The target was phosphohistidine phosphatase SixA from Actinomyces graevenitzii.

Target sequence: MAKRLILVRHAKAEYGAIQDAERSLTKTGQRQALQLGLELAQRLDRLDLMIISPAKRAQQTAEPLIGSLLPRSYCQEDAIYSGGPQQWLDLIHLIDESVTSVMIVGHEPTVSALAYGLDGESALARQISFGVSTATAVILEVVGSWKELASGGAIVTDVVSRGASDMWI

Starting nanobody, numbered sequentially along the chain: EVQLQASGGGLVQPGGSLRLSCAASGITIDDSSMSWYRQAPGKQREVVATIYDSEFPAYQDSVEGRFTISRDMAKNTVYLQMNSLKPEDTAVYFCNAFEQGPVIKFYWGQGTQVTVSS

A model of the two together, with the target as the first chain:
């Protein structure tokens, strides 16, 4: 089975919380996360592991994703909030090779930066290289092992977004 | 031990109403996000409604305007009022509690069958 990596930007969050990590999803963001979970359930046949940022907005985004996708395991990792592409990649390198599908629920700019760094030059990777909207999942096929995953080691195969549809006036 | 007891399902005609209840023990519902999910035969489980802040619950598109999630803190109970029921609402309905934090906790109740028969 091919390995799959899904990188998710959290849904729309409120502005202005005293502590950034405590920013909650807006009403729009809650709808985005709920809809994203429903749509991903039609696209993904299996999810083995979900790694989630400690930020409140990421936890709230992950809730309907867990309920819809029923990952075999899930955990919180501080590096998803505080780190960039290399820190996320360092976590991926530690994933047991029996795991075939991993989702990370985190933040921009790291979602798009890591996706582009891993794929390099596909048309989909180029489309997202400047960023993705809230409630966007970037789906990558990983060519080799988690441990050896590096630049050029994956291909962006799909981009699923609920943020653009909720932004129309 | 966390337990979520869902009840109130049944057989109803299209256009009818049902009220589901989910009584919680071992957990305080005001510290948790509470949700209703449903699963039709041969389908994947899907979120129906979530209430984690009492000011703005969220609903999937197919039920918005027809279903209302609410909670009673004194009874530690979550409700789903289902109005204008359609055959496509036929499913087993499950309640769910989600606790955020360093250790993420996700609890499921036993389901209650809702059947909307034309």
């Amino acid at each position: 089975m091919a390995k799959r990596l899904i990188l998710v930007r959290h849904a729309k969050a409120e502005y202005g919380a005293i502590q950034d990590a405590e920013r909650s999803l807006t009403k729009t963001g809650q709808r985005q996360a709920l809809q994203l979970g429903l749509e991903l359930a039609q696209r993904l046949d299996r999810l083995d592991l979900m790694i989630i940022s400690p930020a409140k907005r990421a936890q709230q985004t992950a809730e309907p994703l867990i309920g819809s996708l029923l990952p075999r395991s899930y955990c919180q990792e501080d590096a998803i909030y505080s780190g960039g592409p290399q820190q996320w990649l360092d976590l991926i390198h530690l994933i047991d090779e029996s795991v075939t599908s991993v989702m990370i629920v985190g933040h921009e700019p790291t979602v798009s930066a890591l996706a582009y760094g891993l794929d390099g030059e596909s048309a989909l990777a180029r489309q997202i290289s400047f960023g993705v909207s809230t409630a966007t999942a970037v789906i990558l096929e990983v060519v080799g092992s988690w441990k050896e995953l590096a630049s050029g080691g994956a291909i962006v195969t799909d981009v699923v977004s609920r943020g653009a549809s909720d932004m129309w006036i | 031990e966390v337990q979520l007891q869902a009840s109130g399902g049944g057989l109803v005609q299209p256009g009818g109403s049902l009220r589901l209840s989910c009584a919680a023990s071992g957990i305080t519902i005001d510290d948790s996000s509470m949700s209703w999910y449903r699963q039709a035969p041969g389908k994947q489980r899907e979120v129906v409604a979530t209430i984690y802040d009492s000011e703005f619950p969220a609903y999937q598109d197919s039920v918005e305007g027809r279903f209302t999630i609410s909670r009673d803190m004194a009874k530690n109970t979550v409700y789903l009022q289902m109005n204008s029921l359609k055959p496509e609402d036929t499913a087993v309905y499950f309640c769910n509690a989600f606790e955020q934090g360093p250790v993420i906790k996700f609890y499921w109740g036993q389901g209650t069958q809702v059947t909307v028969s034309s």

All structures and binding effects were predicted from modelled interfaces, not measured.

## Step 1: S33H

Computed against the starting design, S33H was strongly negative for binding. The binder's Ser33, in CDR1, had hydrogen-bonded to Glu63 on a target helix. With histidine there, no reliable complex emerged, perhaps because the ring needed more room than a small hydroxyl. The starting design remained the incumbent.

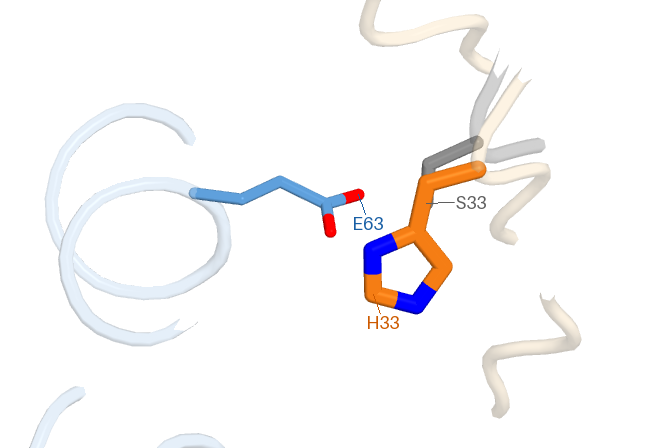
S33H is shown beside Glu63, with the old side chain gray, the new one orange and target residues blue. Dashes in these pictures mark polar contacts in a single prediction; a bond that most other predictions lack is treated as absent in the text.

## Step 2: Y52L/I104V

The model said Y52L/I104V greatly weakened the interface. Tyr52 in CDR2 had rested against the target's Gln30 and Gln60, and Ile104 in CDR3 against its Ile52, Gln59 and Tyr74. Both replacements removed bulk, possibly loosening these contacts, but the variant could not be placed with confidence and neither could be singled out. Both were dropped.

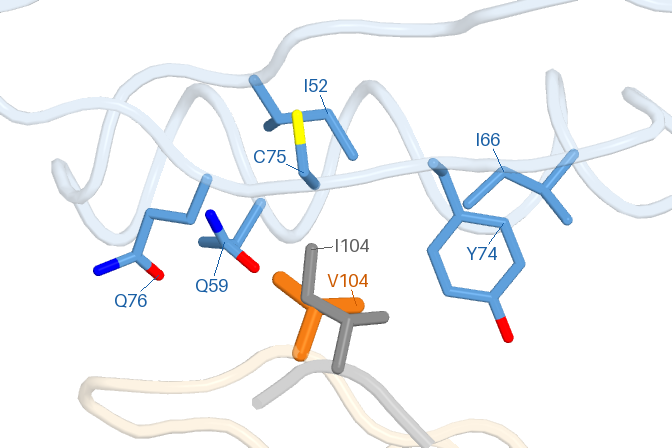
I104V is shown near the target's Ile52, Gln59, Tyr74 and Gln76.

## Step 3: S33N/F98Y

The predicted binding verdict on S33N/F98Y was that it worsened. The binder's Asn33 still hydrogen-bonded to target Glu63. In CDR3, Phe98 had lain against target Gln59 and Glu63; tyrosine hydrogen-bonded to Gln59 and touched Glu63 and Ile66. The binder's Phe106 meanwhile lost Glu63, so the larger side chains may have crowded that glutamate. The incumbent stood.

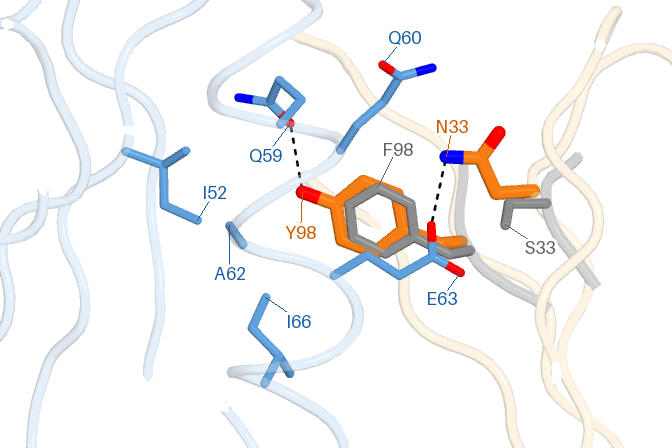
S33N/F98Y is shown around the target's Gln59, Glu63 and Ile66.

## Step 4: A58V

The thing to know about A58V was that it strengthened the predicted interaction. Like alanine, valine at this CDR2 position touched target Gln30, but its branches probably covered the helix surface better. Farther off, the binder's Gln100 reached target Lys56, and the backbone of its Gly101 hydrogen-bonded to target Gln59 and Gln76. This variant became the incumbent.

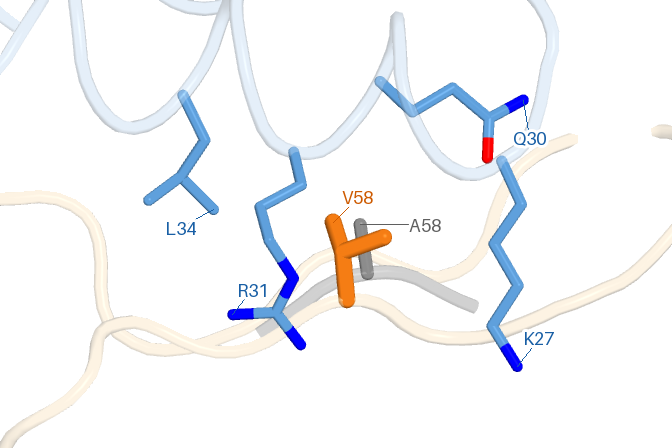
A58V is shown with the target's Lys27, Gln30, Arg31 and Leu34.

## Step 5: F56D/V103R

Against the incumbent, F56D/V103R was computed to be flat for binding. Phe56 in CDR2 had leaned on target Lys27; aspartate kept that contact and added a salt bridge. CDR3 position 103 only grazed target Gln76 with either side chain, while a backbone hydrogen bond to Gln76 passed from binder Pro102 to Ile104. An exposed salt bridge may barely repay the cost of shedding water. Neither replacement was kept.

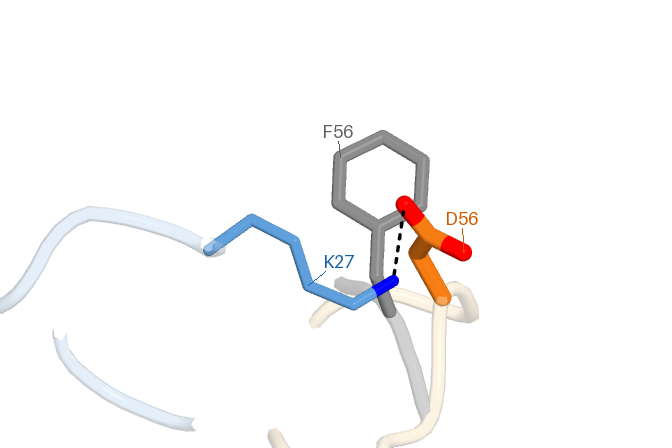
F56D is shown next to the target's Lys27.

## Step 6: Y52F/F98L

According to the model, Y52F/F98L weakened the interface severely. The binder lost the hydroxyl of Tyr52, which had lain against target Gln30, and the ring of Phe98, which had covered target Gln59 and Glu63. No trustworthy arrangement was found, leaving it unclear which loss mattered. The pair was discarded.

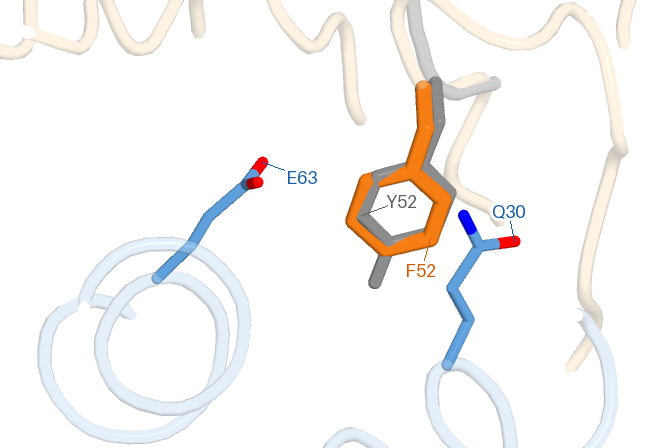
Y52F, laid onto the earlier design's pose, is shown with the target's Gln30 and Glu63.

## Step 7: S33G/F56T

For S33G/F56T, the verdict was much worse predicted binding. Glycine removed the binder hydroxyl that had bonded to target Glu63, and threonine replaced the ring beside target Lys27. The complex became too uncertain to read. Since position 56 had accepted aspartate, the missing serine was the likelier cause, though it was not isolated. The incumbent stayed.

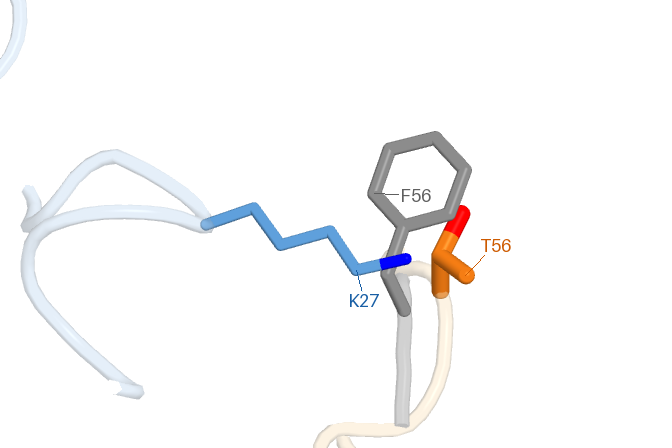
F56T is shown beside the target's Lys27.

## Step 8: P57A/F106N

The point about P57A/F106N was that it strengthened the modelled interaction. Pro57 in CDR2 had only brushed target Lys27, and alanine made no lasting contact. Phe106 in CDR3 had covered target Glu63, Ile66 and Gly67, whereas asparagine merely skimmed Ile66 and Tyr74. The binder's Ile104 also lost target Ile52.

In the framework, however, Gln44 gained a hydrogen bond to the backbone of target Leu44, and Arg45 met target Leu70. The local losses did not explain the gain; the binder may have settled differently. Both replacements entered the incumbent.

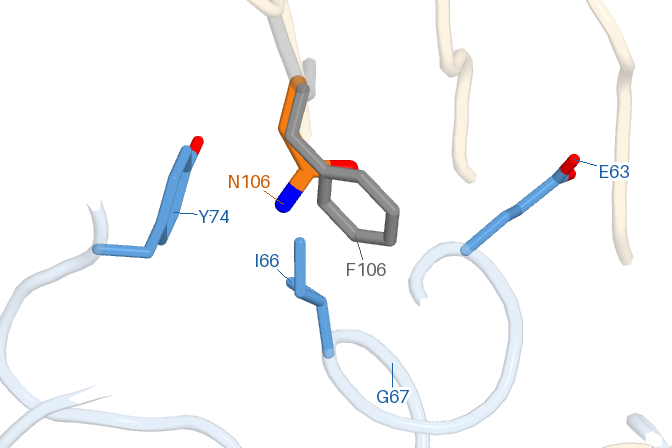
F106N is shown with the target's Glu63, Ile66, Gly67 and Tyr74.

## Step 9: F56D/Q100T

Computed against the incumbent, F56D/Q100T was positive for binding. The binder's Asp56 kept target Lys27, without a salt bridge this time, and gave up Gln30. Thr100 in CDR3 touched target Lys56 and Gln59, as glutamine had. Elsewhere, binder Val58 reached Lys27 and binder Gln60 reached Leu38, while binder Trp108 lost Leu70. The shorter side chains may have allowed a closer fit, but neither was tested alone. Both were carried forward.

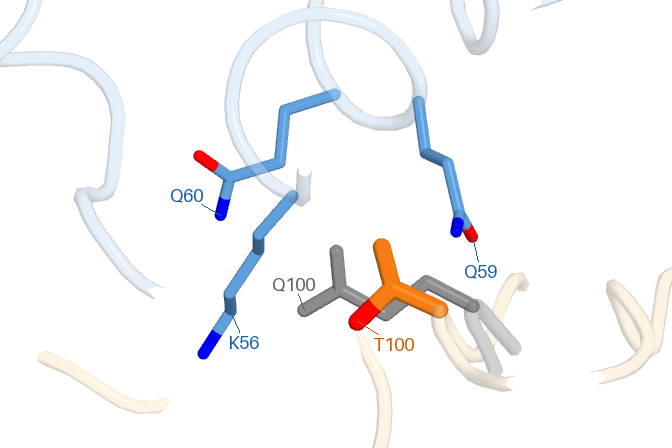
Q100T is shown with the target's Lys56, Gln59 and Gln60.

## Step 10: Y52R

The model said Y52R left the interface about as strong. The binder's arginine lay against target Gln30, as tyrosine had, and added hydrogen bonds to target Gln30, Gln60 and the backbone of Leu25. Its long, polar side chain appeared to suit this surface, but the cost of immobilizing it may have offset the new bonds. Tyr52 was retained.

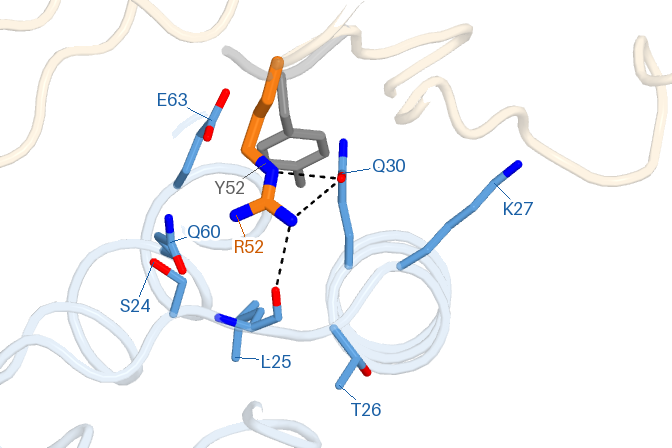
Y52R is shown near the target's Leu25, Gln30 and Gln60.

## Step 11: D56F/Y59F

Predicted binding held steady with D56F/Y59F. The binder's restored Phe56 touched target Lys27 and Gln30, while its Val58 lost Lys27. Tyr59 in CDR2 had made a backbone hydrogen bond to target Arg31; phenylalanine only brushed target Leu34. Gains and losses may have cancelled, and the incumbent was unchanged.

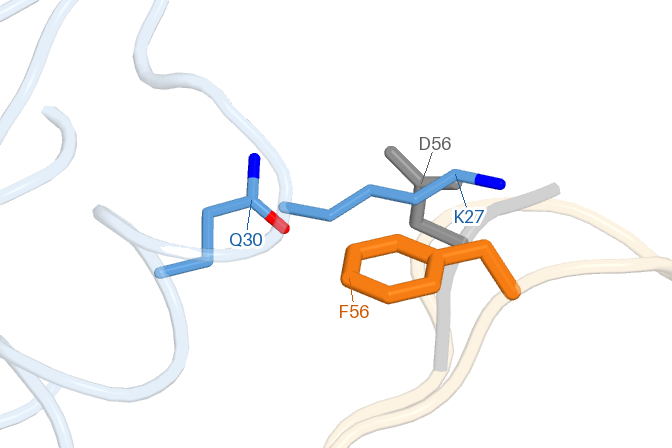
D56F is shown with the target's Lys27 and Gln30.

## Step 12: S54E

The thing to know about S54E was that it left the predicted interaction much as it was. Ser54 in CDR2 had scarcely reached target Gln30, and glutamate found no stable partner, probably facing solvent. The binder's Asp56 lost target Lys27 at no evident cost. The replacement was not adopted.

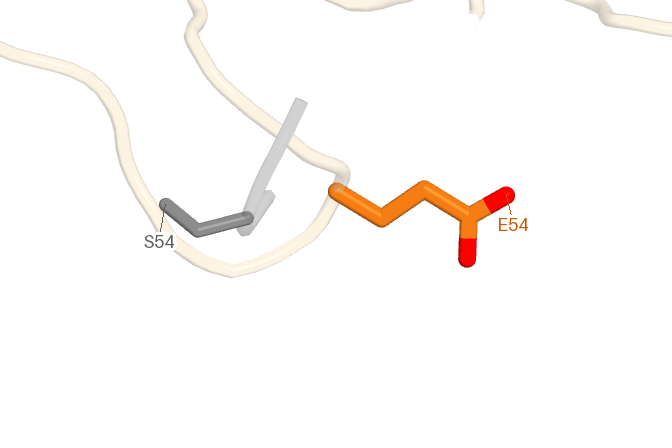
S54E is shown with the old binder laid onto the new pose and no target residue close enough to draw.

## Step 13: A57Y/I104H

Relative to the incumbent, the computed outcome of A57Y/I104H was sharply negative for binding. The binder's Ala57 had been marginal to target Lys27, whereas its Ile104 had nestled against target Gln59, Tyr74 and Gln76. The variant yielded no dependable complex. A polar ring may have suited that niche poorly, although the bulky tyrosine could also have interfered. Both were rejected.

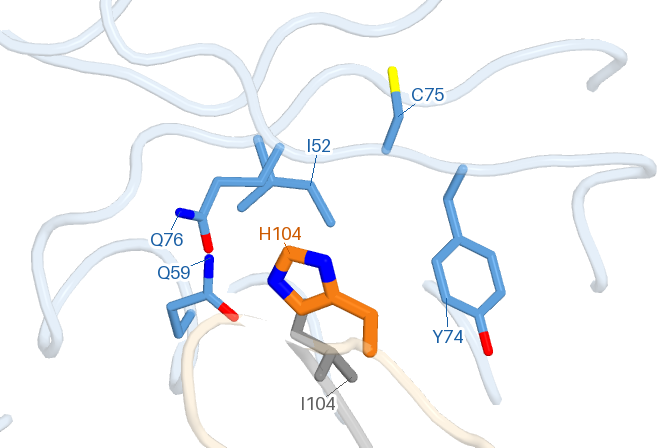
I104H is shown near the target's Gln59, Tyr74 and Gln76.

## Step 14: Y52F/G101F

In the model, Y52F/G101F weakened the interface. The binder's Phe52 still touched target Gln30. Phe101 in CDR3 reached target Ala21, Glu22 and Lys56, and kept glycine's backbone hydrogen bond to Gln59 but not that to Gln76. Neighboring contacts shifted, and binder Gln44 lost its bond to the backbone of target Ala41. The added ring may have displaced the loop, though the missing hydroxyl at 52 could also have contributed. The incumbent held.

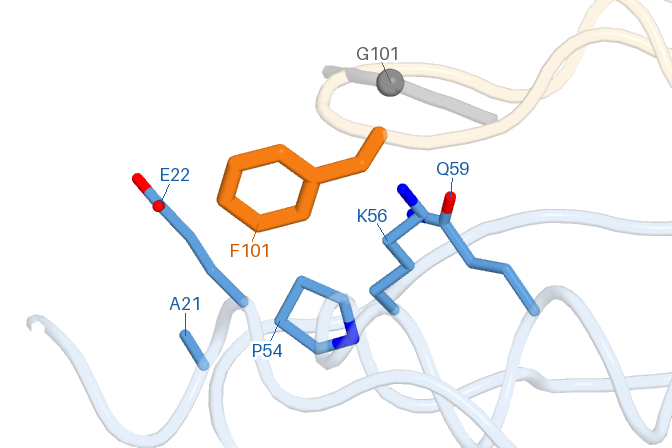
G101F is shown near the target's Ala21, Glu22, Lys56 and Gln59.

## Step 15: D53E/P102N

The predicted binding verdict on D53E/P102N was steady. Asp53 in CDR2 had hardly touched target Lys56, and the longer glutamate formed a salt bridge with it. Asn102 in CDR3 preserved proline's backbone hydrogen bond to target Gln76. Binder Gln44 again lost its bond to target Ala41, possibly offsetting the new charge pair. Neither replacement was kept.

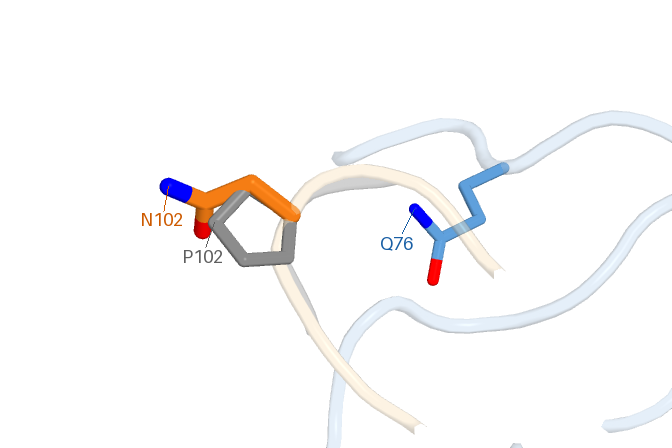
P102N is shown beside the target's Gln76.

## What the predictions favored

The best design came from step 9. It carried F56D/P57A/A58V/Q100T/F106N, and its predicted binding was far better than that of the start, with a confidently modelled interface.

Final sequence: EVQLQASGGGLVQPGGSLRLSCAASGITIDDSSMSWYRQAPGKQREVVATIYDSEDAVYQDSVEGRFTISRDMAKNTVYLQMNSLKPEDTAVYFCNAFETGPVIKNYWGQGTQVTVSS

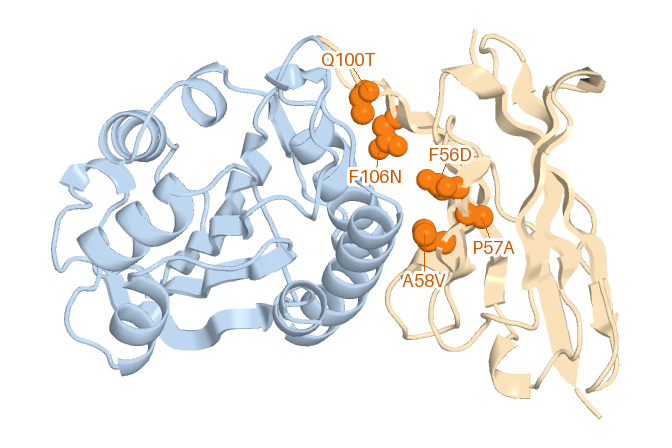
The final complex is shown with the target pale blue, the binder pale orange and the changed side chains as orange spheres.

On one target helix, the predictions favored a compact hydrophobic residue at binder position 58, where valine finally touched Lys27, Gln30, Arg31 and Leu34. The binder's Val47 and Gln60 covered target Leu38, and its Asp61 and Glu64 formed salt bridges with target Arg31, although these positions were never varied. Binder position 52 accepted tyrosine or arginine, both long and able to hydrogen-bond; leucine and phenylalanine appeared only in pairs that fared worse.

Around target Glu63, the preferred arrangement had small hydroxyls from binder Ser33 and the unvaried Ser35, with Phe98 alongside. Toward target Lys56, Gln59, Tyr74 and Gln76, it had a short Thr100, backbone hydrogen bonds from Gly101 and Pro102, and the aliphatic Ile104. Binder position 56 was permissive, and 106 did not need a ring.

The predictions argued against enlarging Ser33 and, less directly because the replacements were paired, against removing its hydroxyl or altering Phe98, Gly101 or Ile104. They gave no reason to add charges at the rim merely to make salt bridges.